# Mutating a nanobody against a bacterial (2Fe-2S) ferredoxin domain-containing protein

The starting design is a 120-residue nanobody that lies against its target, a bacterial (2Fe-2S) ferredoxin domain-containing protein, using its framework and all three CDR loops. Nothing here has been assayed: every structure and every effect on binding is a model's prediction.

Target sequence: METSKDVKKIRVVICSGTTCYLMGASELFGLEKALGEPLASRITIEGSPCMNLCKGGEYGKAPFVKVNDTLISTATVHKVIEEIRRQVSL

Starting design: QVQLQESGGGLVQAGGSLRLSCAASGSTSGIDYWGWYRQAPGKQRELVAAIFIFGGTLYANSVKGRFTISRDNAANTVYLQMNSLKPEDTAVYYCNVEIRIGDYDYEHYWGQGTQVTVSS

A model of the two together, with the target as the first chain:
């Protein structure tokens, strides 16, 4: 069964500022390809301005990604995919 | 202190092209990052394209292959060439720069934005 149009898409927001770029954020824009179907159609990917999370250090290290309301620090393709799969199964 | 002025926005039909410019003035030494972002009504500001001092680029997936970011270092200006425009590209486009003030610490400056409207 294909997912219905009522299935809520998971919003992936990638911090796109200088620090996140230097720490590898560009790879995260390839997330849809790494996921493959059917999960790739379940997400949206966008970049955001710098989230200002590196200053002060309390939120962890770049790169930062939000999967809906969940913040991932030291984000990798693997970590983000694992969180997407967790949220899809809820 | 950096001031950013965007220009080149306007009304264009789907399939058309526009070239946006962002000129930086003031204390422009130390700019490591030039970014274009856009915001449509009811949406958050999202990345369109960025270019970094060492030449790396980043593009939103929705514009890859259609938009090209470039710099003119002598003019302190960044450009966004937008081809094959679609109605969903309609937004206010903002220029952003980041200036290094420490290890992994940057000041951020924004332009006032330029409207791009793509009619079907």
């Amino acid at each position: 069964m294909e997912t219905s149009k009522d299935v809520k898409k998971i919003r992936v927001v990638i911090c796109s500022g200088t620090t996140c770029y230097l720490m590898g954020a560009s790879e995260l824009f390839g997330l849809e390809k790494a996921l493959g179907e059917p999960l790739a159609s379940r997400i949206t990917i966008e970049g955001s301005p710098c989230m200002n999370l590196c200053k002060g250090g309390e939120y962890g290290k770049a790169p930062f990604v939000k999967v809906n309301d969940t913040l991932i620090s030291t984000a990798t393709v693997h970590k983000v995919i694992e969180e997407i799969r967790r949220q899809v199964s809820l | 202190q950096v001031q950013l002025q965007e220009s080149g926005g306007g009304l264009v039909q789907a399939g058309g092209s526009l070239r946006l410019s962002c000129a930086a003035s003031g204390s422009t030494s130390g700019i490591d990052y030039w970014g274009w972002y856009r915001q449509a009504p009811g949406k958050q500001r999202e990345l369109v394209a960025a270019i970094f001092i060492f030449g790396g680029t980043l593009y939103a997936n929705s514009v890859k292959g259609r938009f090209t970011i470039s710099r003119d270092n002598a003019a302190n200006t960044v450009y966004l060439q937008m081809n094959s425009l679609k109605p969903e590209d309609t937004a206010v486009y903002y220029c952003n720069v980041e200036i290094r003030i420490g290890d992994y610490d940057y000041e951020h400056y924004w332009g006032q934005g330029t409207q791009v409207t793509v009619s079907s």

Residues are numbered sequentially along each chain, not by an antibody scheme. Binder Y33, F52, E98 and Y106 gather around target T18, a helical residue. Binder L47 and L58 pack against target S16 and F29, binder Y37 and W110 meet target P49, and binder D105 forms a salt bridge with target K55.

Each design is built from, and compared with, the parent sequence, meaning the best design so far.

## Design 1: E98S

Engineered into the parent sequence, the E98S mutation is predicted to loosen binding greatly. In CDR3, E98 hydrogen-bonds to both the backbone and the side chain of target T18. With serine, the model finds no reliable placement for the binder, probably because a short, neutral side chain cannot replace those bonds.

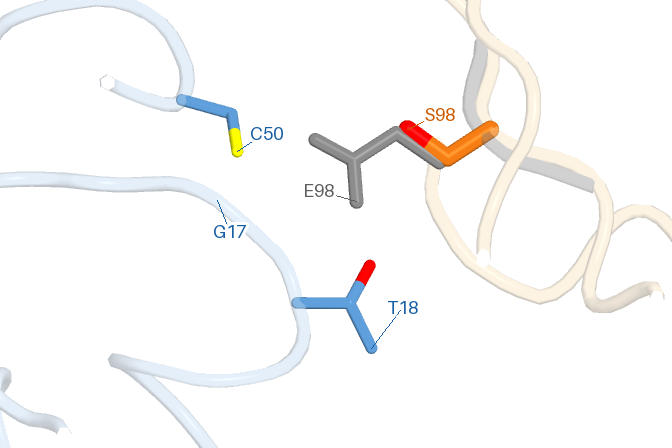
E98S, overlaid on the parent's pose, with the old side chain gray, the new one orange and target G17, T18 and C50 blue. Here and below, any dashes link polar atoms that lie close in one sampled model; the text goes by what most predictions agree on, which may be fewer bonds.

## Design 2: Y106L

Our model suggests that Y106L hinders recognition of the target. The CDR3 tyrosine rests against target T18, whereas leucine only grazes target T19. Binder Y104 also loses its packing against T19, so the ring may help support the neighboring part of the loop.

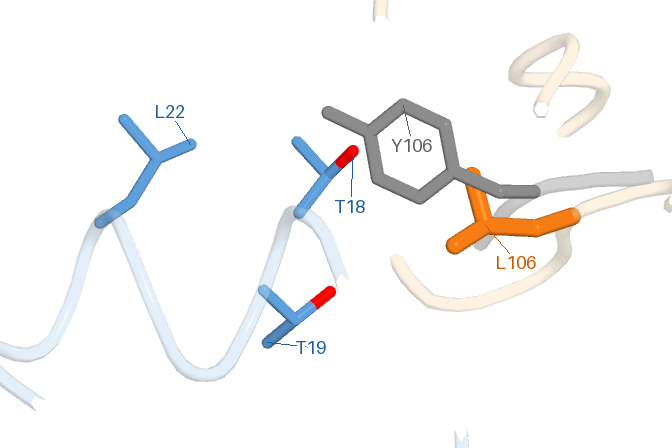
Y106L beside target T18, T19 and L22.

## Design 3: Y106E

Y106E likely makes the nanobody a looser binder than the parent sequence. Glutamate trades the packing against target T18 for a hydrogen bond to target T19, and binder Y37 gains one to target S16. These new bonds apparently do not repay the loss of the aromatic ring.

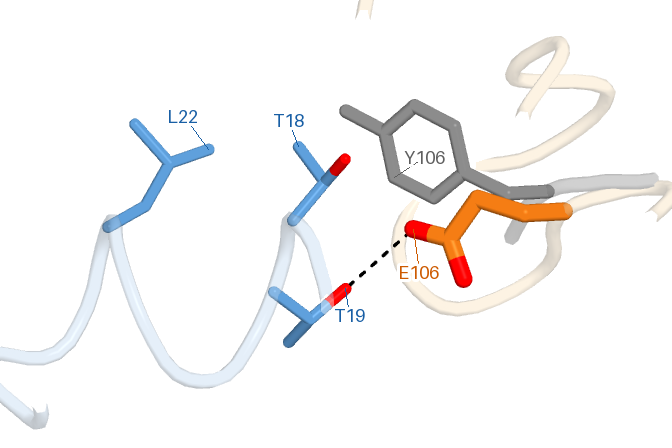
Y106E beside target T18, T19 and L22.

## Design 4: G56L + H108N

With G56L + H108N, affinity for the target is expected to decrease sharply. In the parent, G56 of CDR2 lightly brushes target Y21, and H108 of CDR3 packs against target C50. The variant has no convincing bound arrangement. Added bulk at 56 or the missing ring at 108 could be responsible, but neither is tested alone.

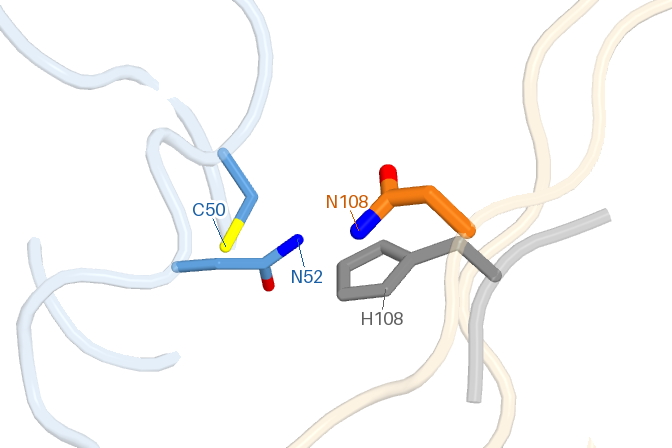
H108N near target C50 and N52.

## Design 5: L58F

After L58F, the binder is predicted to hold the target far more loosely than the parent sequence does. L58 of CDR2 nestles among target S16, S26 and F29, and with phenylalanine the model cannot settle on a complex. Both residues are hydrophobic, which suggests that the larger, rigid ring fits this space poorly.

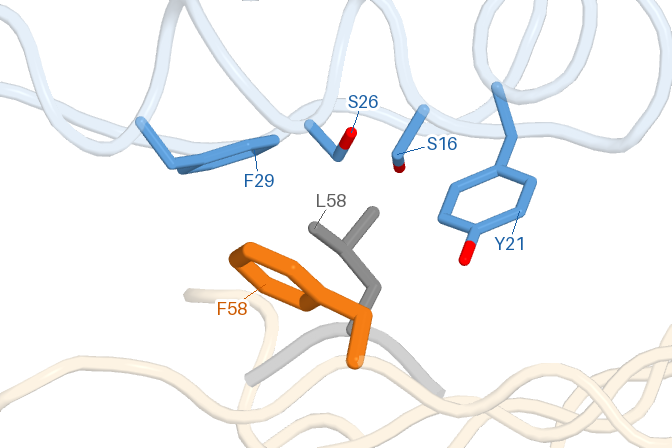
L58F among target S16, Y21, S26 and F29.

## Design 6: Y33R + E98D

In the model, the binder bearing Y33R + E98D engages the target much less tightly than the parent sequence does. Y33 of CDR1 hydrogen-bonds to the backbone of target S16 and packs against G17 and T18, while the variant cannot be placed with confidence. Aspartate keeps the charge of binder E98 but is one carbon shorter and may not reach T18, although the arginine could also contribute.

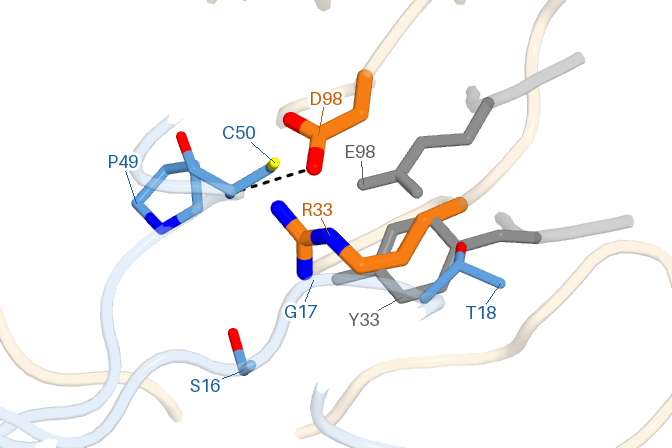
Y33R + E98D with target S16, G17, T18, P49 and C50.

## Design 7: D105F

Introduced into the parent sequence, D105F loosens the computed binding. Phenylalanine at this CDR3 position still packs against target K55 but cannot form the salt bridge, and binder Q44 loses its hydrogen bond to target R11. The lysine seems better served by an opposite charge than by packing alone.

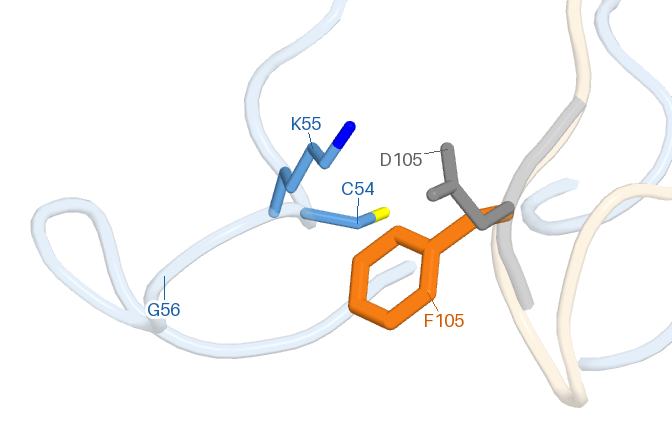
D105F beside target C54, K55 and G56.

## Design 8: Y59R + E98R

Our model suggests that Y59R + E98R severely hinders recognition of the target. No dependable complex emerges. In the parent, Y59 of CDR2 makes only glancing contact with target F29, so suspicion falls on E98R, which replaces a hydrogen-bond acceptor at target T18 with a long, positive donor. The two effects are not separated, however.

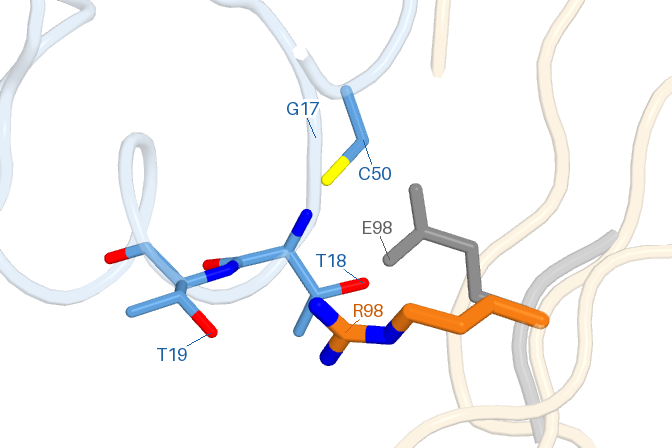
E98R, overlaid on the parent's pose, with target G17, T18, T19 and C50.

## Design 9: L58S

L58S is predicted to make a looser binder than the parent sequence. Serine gives up leucine's packing against target S16, S26 and F29 and only skims Y21, although binder Y104 gains contact with target L22. Taken with L58F, this suggests that the site suits a hydrophobic side chain of intermediate size.

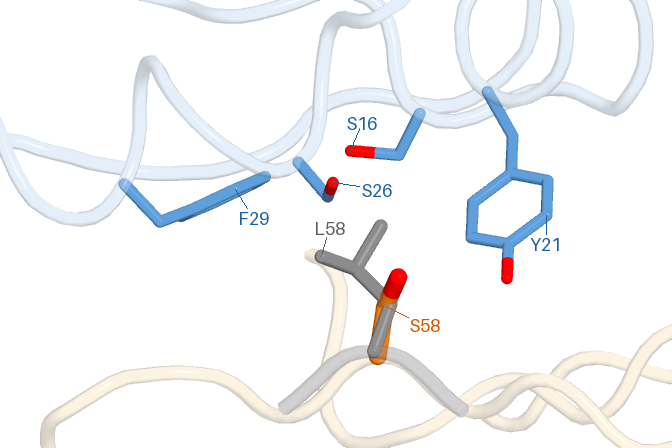
L58S among target S16, Y21, S26 and F29.

## Design 10: Y33H

With Y33H, affinity for the target is expected to increase. Histidine loses tyrosine's hydrogen bond and makes only faint contact with target S16, G17 and T18, while framework Y37 gains a hydrogen bond to S16. That bond may help, but it also appears with Y106E, so the contacts do not fully explain the gain. Y33H is carried forward into the parent sequence.

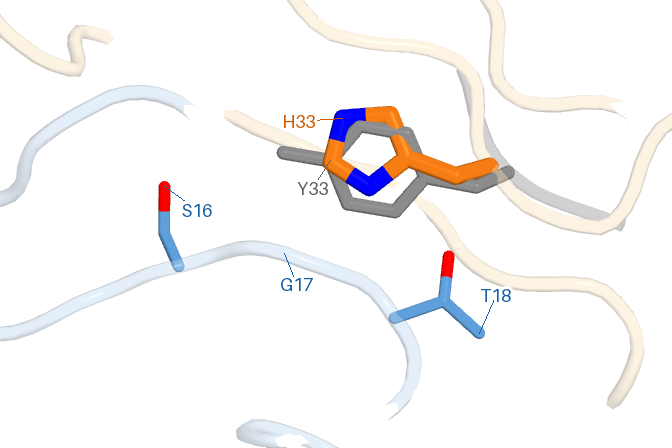
Y33H beside target S16, G17 and T18.

## Design 11: D32S + E98I

After D32S + E98I, the modelled binder holds the target far more loosely than the parent sequence does, and its position becomes uncertain. D32 of CDR1 scarcely reaches target T18 in the parent. Isoleucine's side chain cannot make either hydrogen bond of binder E98, making it the likelier cause, though D32S is not ruled out.

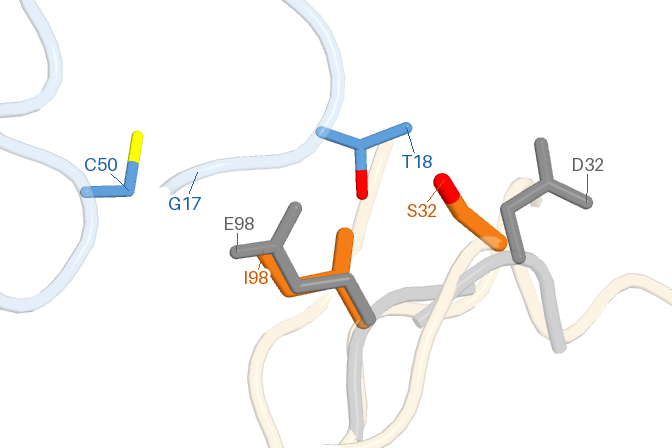
D32S + E98I, overlaid on the parent's pose, with target G17, T18 and C50.

## Design 12: H33K + Y104R

The binder bearing H33K + Y104R is predicted to engage the target more tightly than the parent sequence does. Lysine, a flexible donor, restores a hydrogen bond from position 33 to the backbone of target S16. In CDR3, arginine packs against target T19 as tyrosine does. The restored bond is a plausible reason, but neither mutation can be credited alone. Both enter the parent sequence.

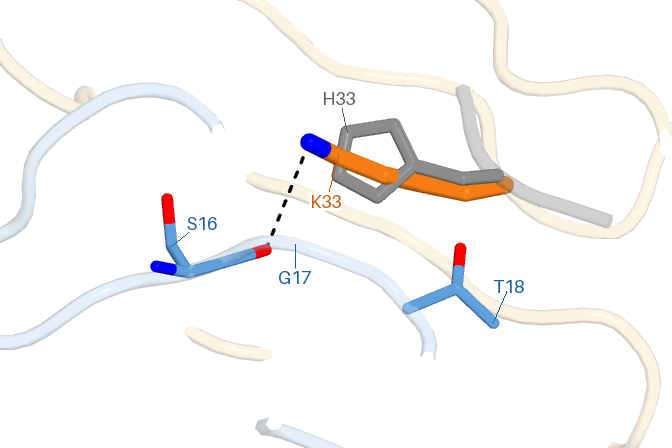
H33K beside target S16, G17 and T18.

## Design 13: K33R + F52Y

Engineered into the parent sequence, K33R + F52Y loosens the predicted binding. Arginine loses lysine's hydrogen bond to the backbone of target S16. Tyrosine at 52, in CDR2, bonds to that backbone instead and keeps the packing against target T18 and Y21. The bond may be worth less from this position, but the mutations' separate costs are unknown.

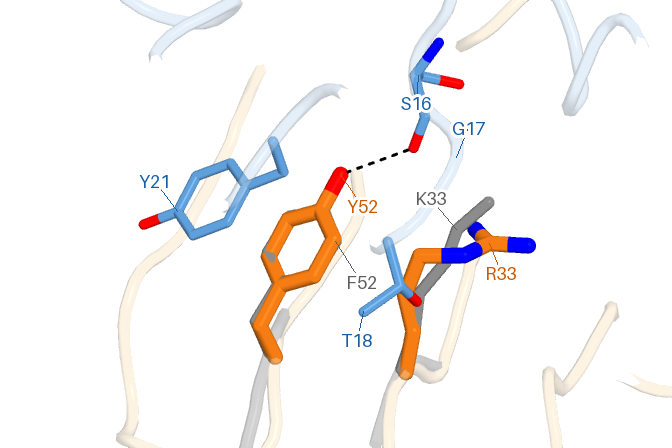
K33R + F52Y with target S16, G17, T18 and Y21.

## Design 14: G56M + D105N

Our model suggests that G56M + D105N hinders recognition of the target. Methionine adds packing against target Y21, but neutral asparagine forfeits the salt bridge and nearly all contact with target K55. Binder L58 also loses its packing against target S16. The result agrees with D105F in pointing to the charge pair, though methionine may share the blame.

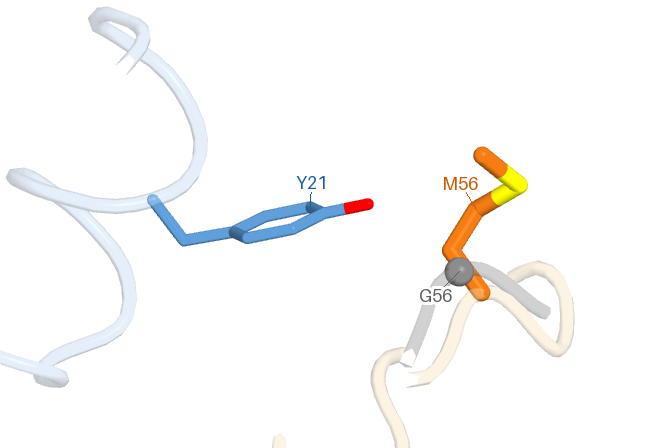
G56M beside target Y21.

## Design 15: F52I

F52I likely makes a looser binder than the parent sequence, according to the model. Phenylalanine spans target T18 and Y21, whereas isoleucine packs only against Y21, and binder L58 no longer rests on target S16. A broad ring appears to cover this stretch of helix better than a smaller, branched chain.

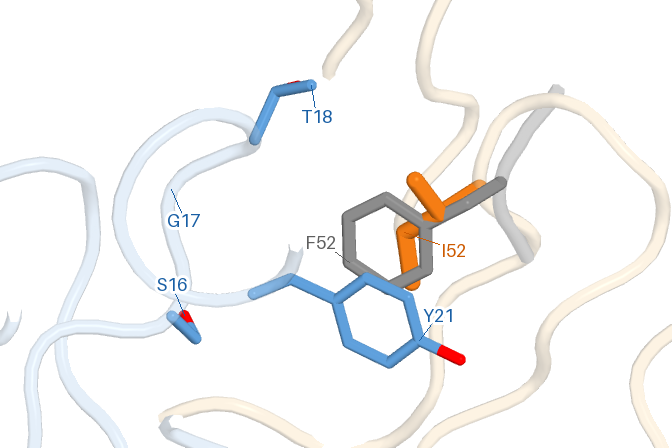
F52I with target S16, G17, T18 and Y21.

## Design 16: F52L + E98K

With F52L + E98K, affinity is expected to fall steeply. The pair removes both the ring lying against target T18 and Y21 and the carboxylate bonded to T18, and no credible binding mode remains. Either change could hurt, but so large a drop matches every other design that replaces binder E98.

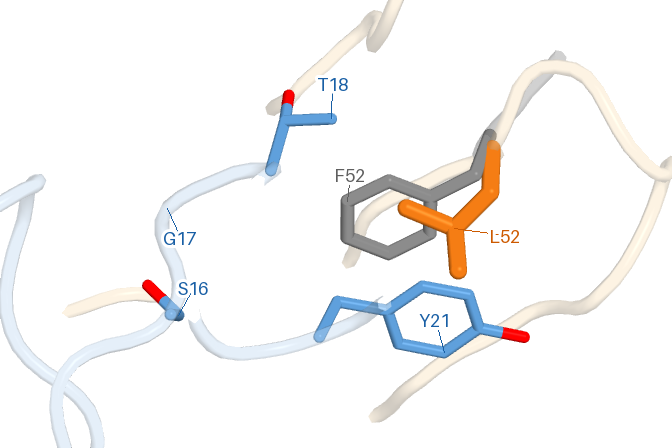
F52L, overlaid on the parent's pose, with target S16, G17, T18 and Y21.

## Design 17: L58I + H108W

After L58I + H108W, the binder is predicted to hold the target more loosely than the parent sequence does. Isoleucine meets target S16, Y21, S26 and F29, just as leucine does in this parent. Tryptophan keeps the contact with target C50 and adds N52. These contacts do not explain the decline or show which mutation causes it.

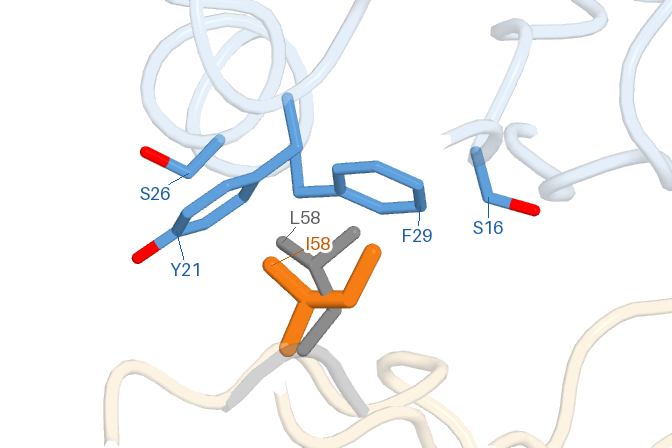
L58I among target S16, Y21, S26 and F29.

## The final design: Y33K + Y104R

The best overall is design 12, which differs from the start by Y33K, reached through histidine, and Y104R.

Final sequence: QVQLQESGGGLVQAGGSLRLSCAASGSTSGIDKWGWYRQAPGKQRELVAAIFIFGGTLYANSVKGRFTISRDNAANTVYLQMNSLKPEDTAVYYCNVEIRIGDRDYEHYWGQGTQVTVSS

It is predicted to bind far better than the starting design, and its interface is modelled with confidence.

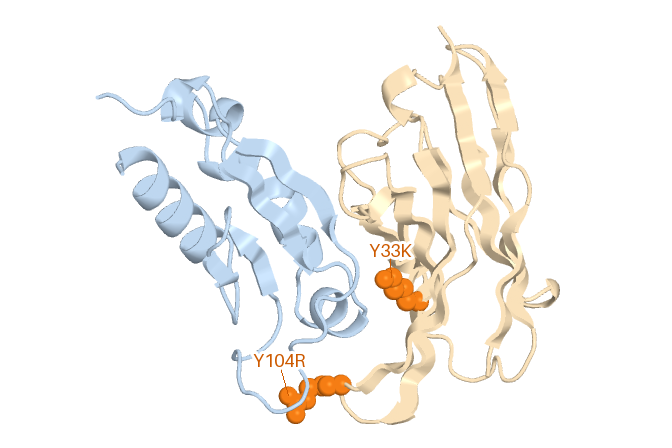
The final complex, with the target pale blue, the binder pale orange and the side chains from Y33K + Y104R as orange spheres.

## What this target wants from a binder

Above all, the predictions favor glutamate at binder position 98, hydrogen-bonded to the backbone and side chain of target T18. Every design lacking it fares far worse, although only E98S isolates the position. Around T18 they favor the aromatic rings of binder F52 and Y106, and elsewhere leucine at 58 against target S16, Y21, S26 and F29, and aspartate at 105 opposite target K55. Binder K33, bonded to the backbone of target S16, and R104, against target T19, are favored as a pair.

The framework also carries the modelled interface, though its preferences are untested. Binder L47 pairs backbone to backbone with target G47, binder N61 bonds to the backbone of target F29, and binder Y37, R45 and W110 pack against target P49.

The predictions argue against replacing binder E98, removing the rings at 52 or 106, enlarging or shrinking L58, or neutralizing D105. Binder G56 and H108 are worth keeping on weaker evidence, since they change only in paired mutations. A new contact is not sufficient reason to accept a mutation: several designs gain one and still lose predicted affinity.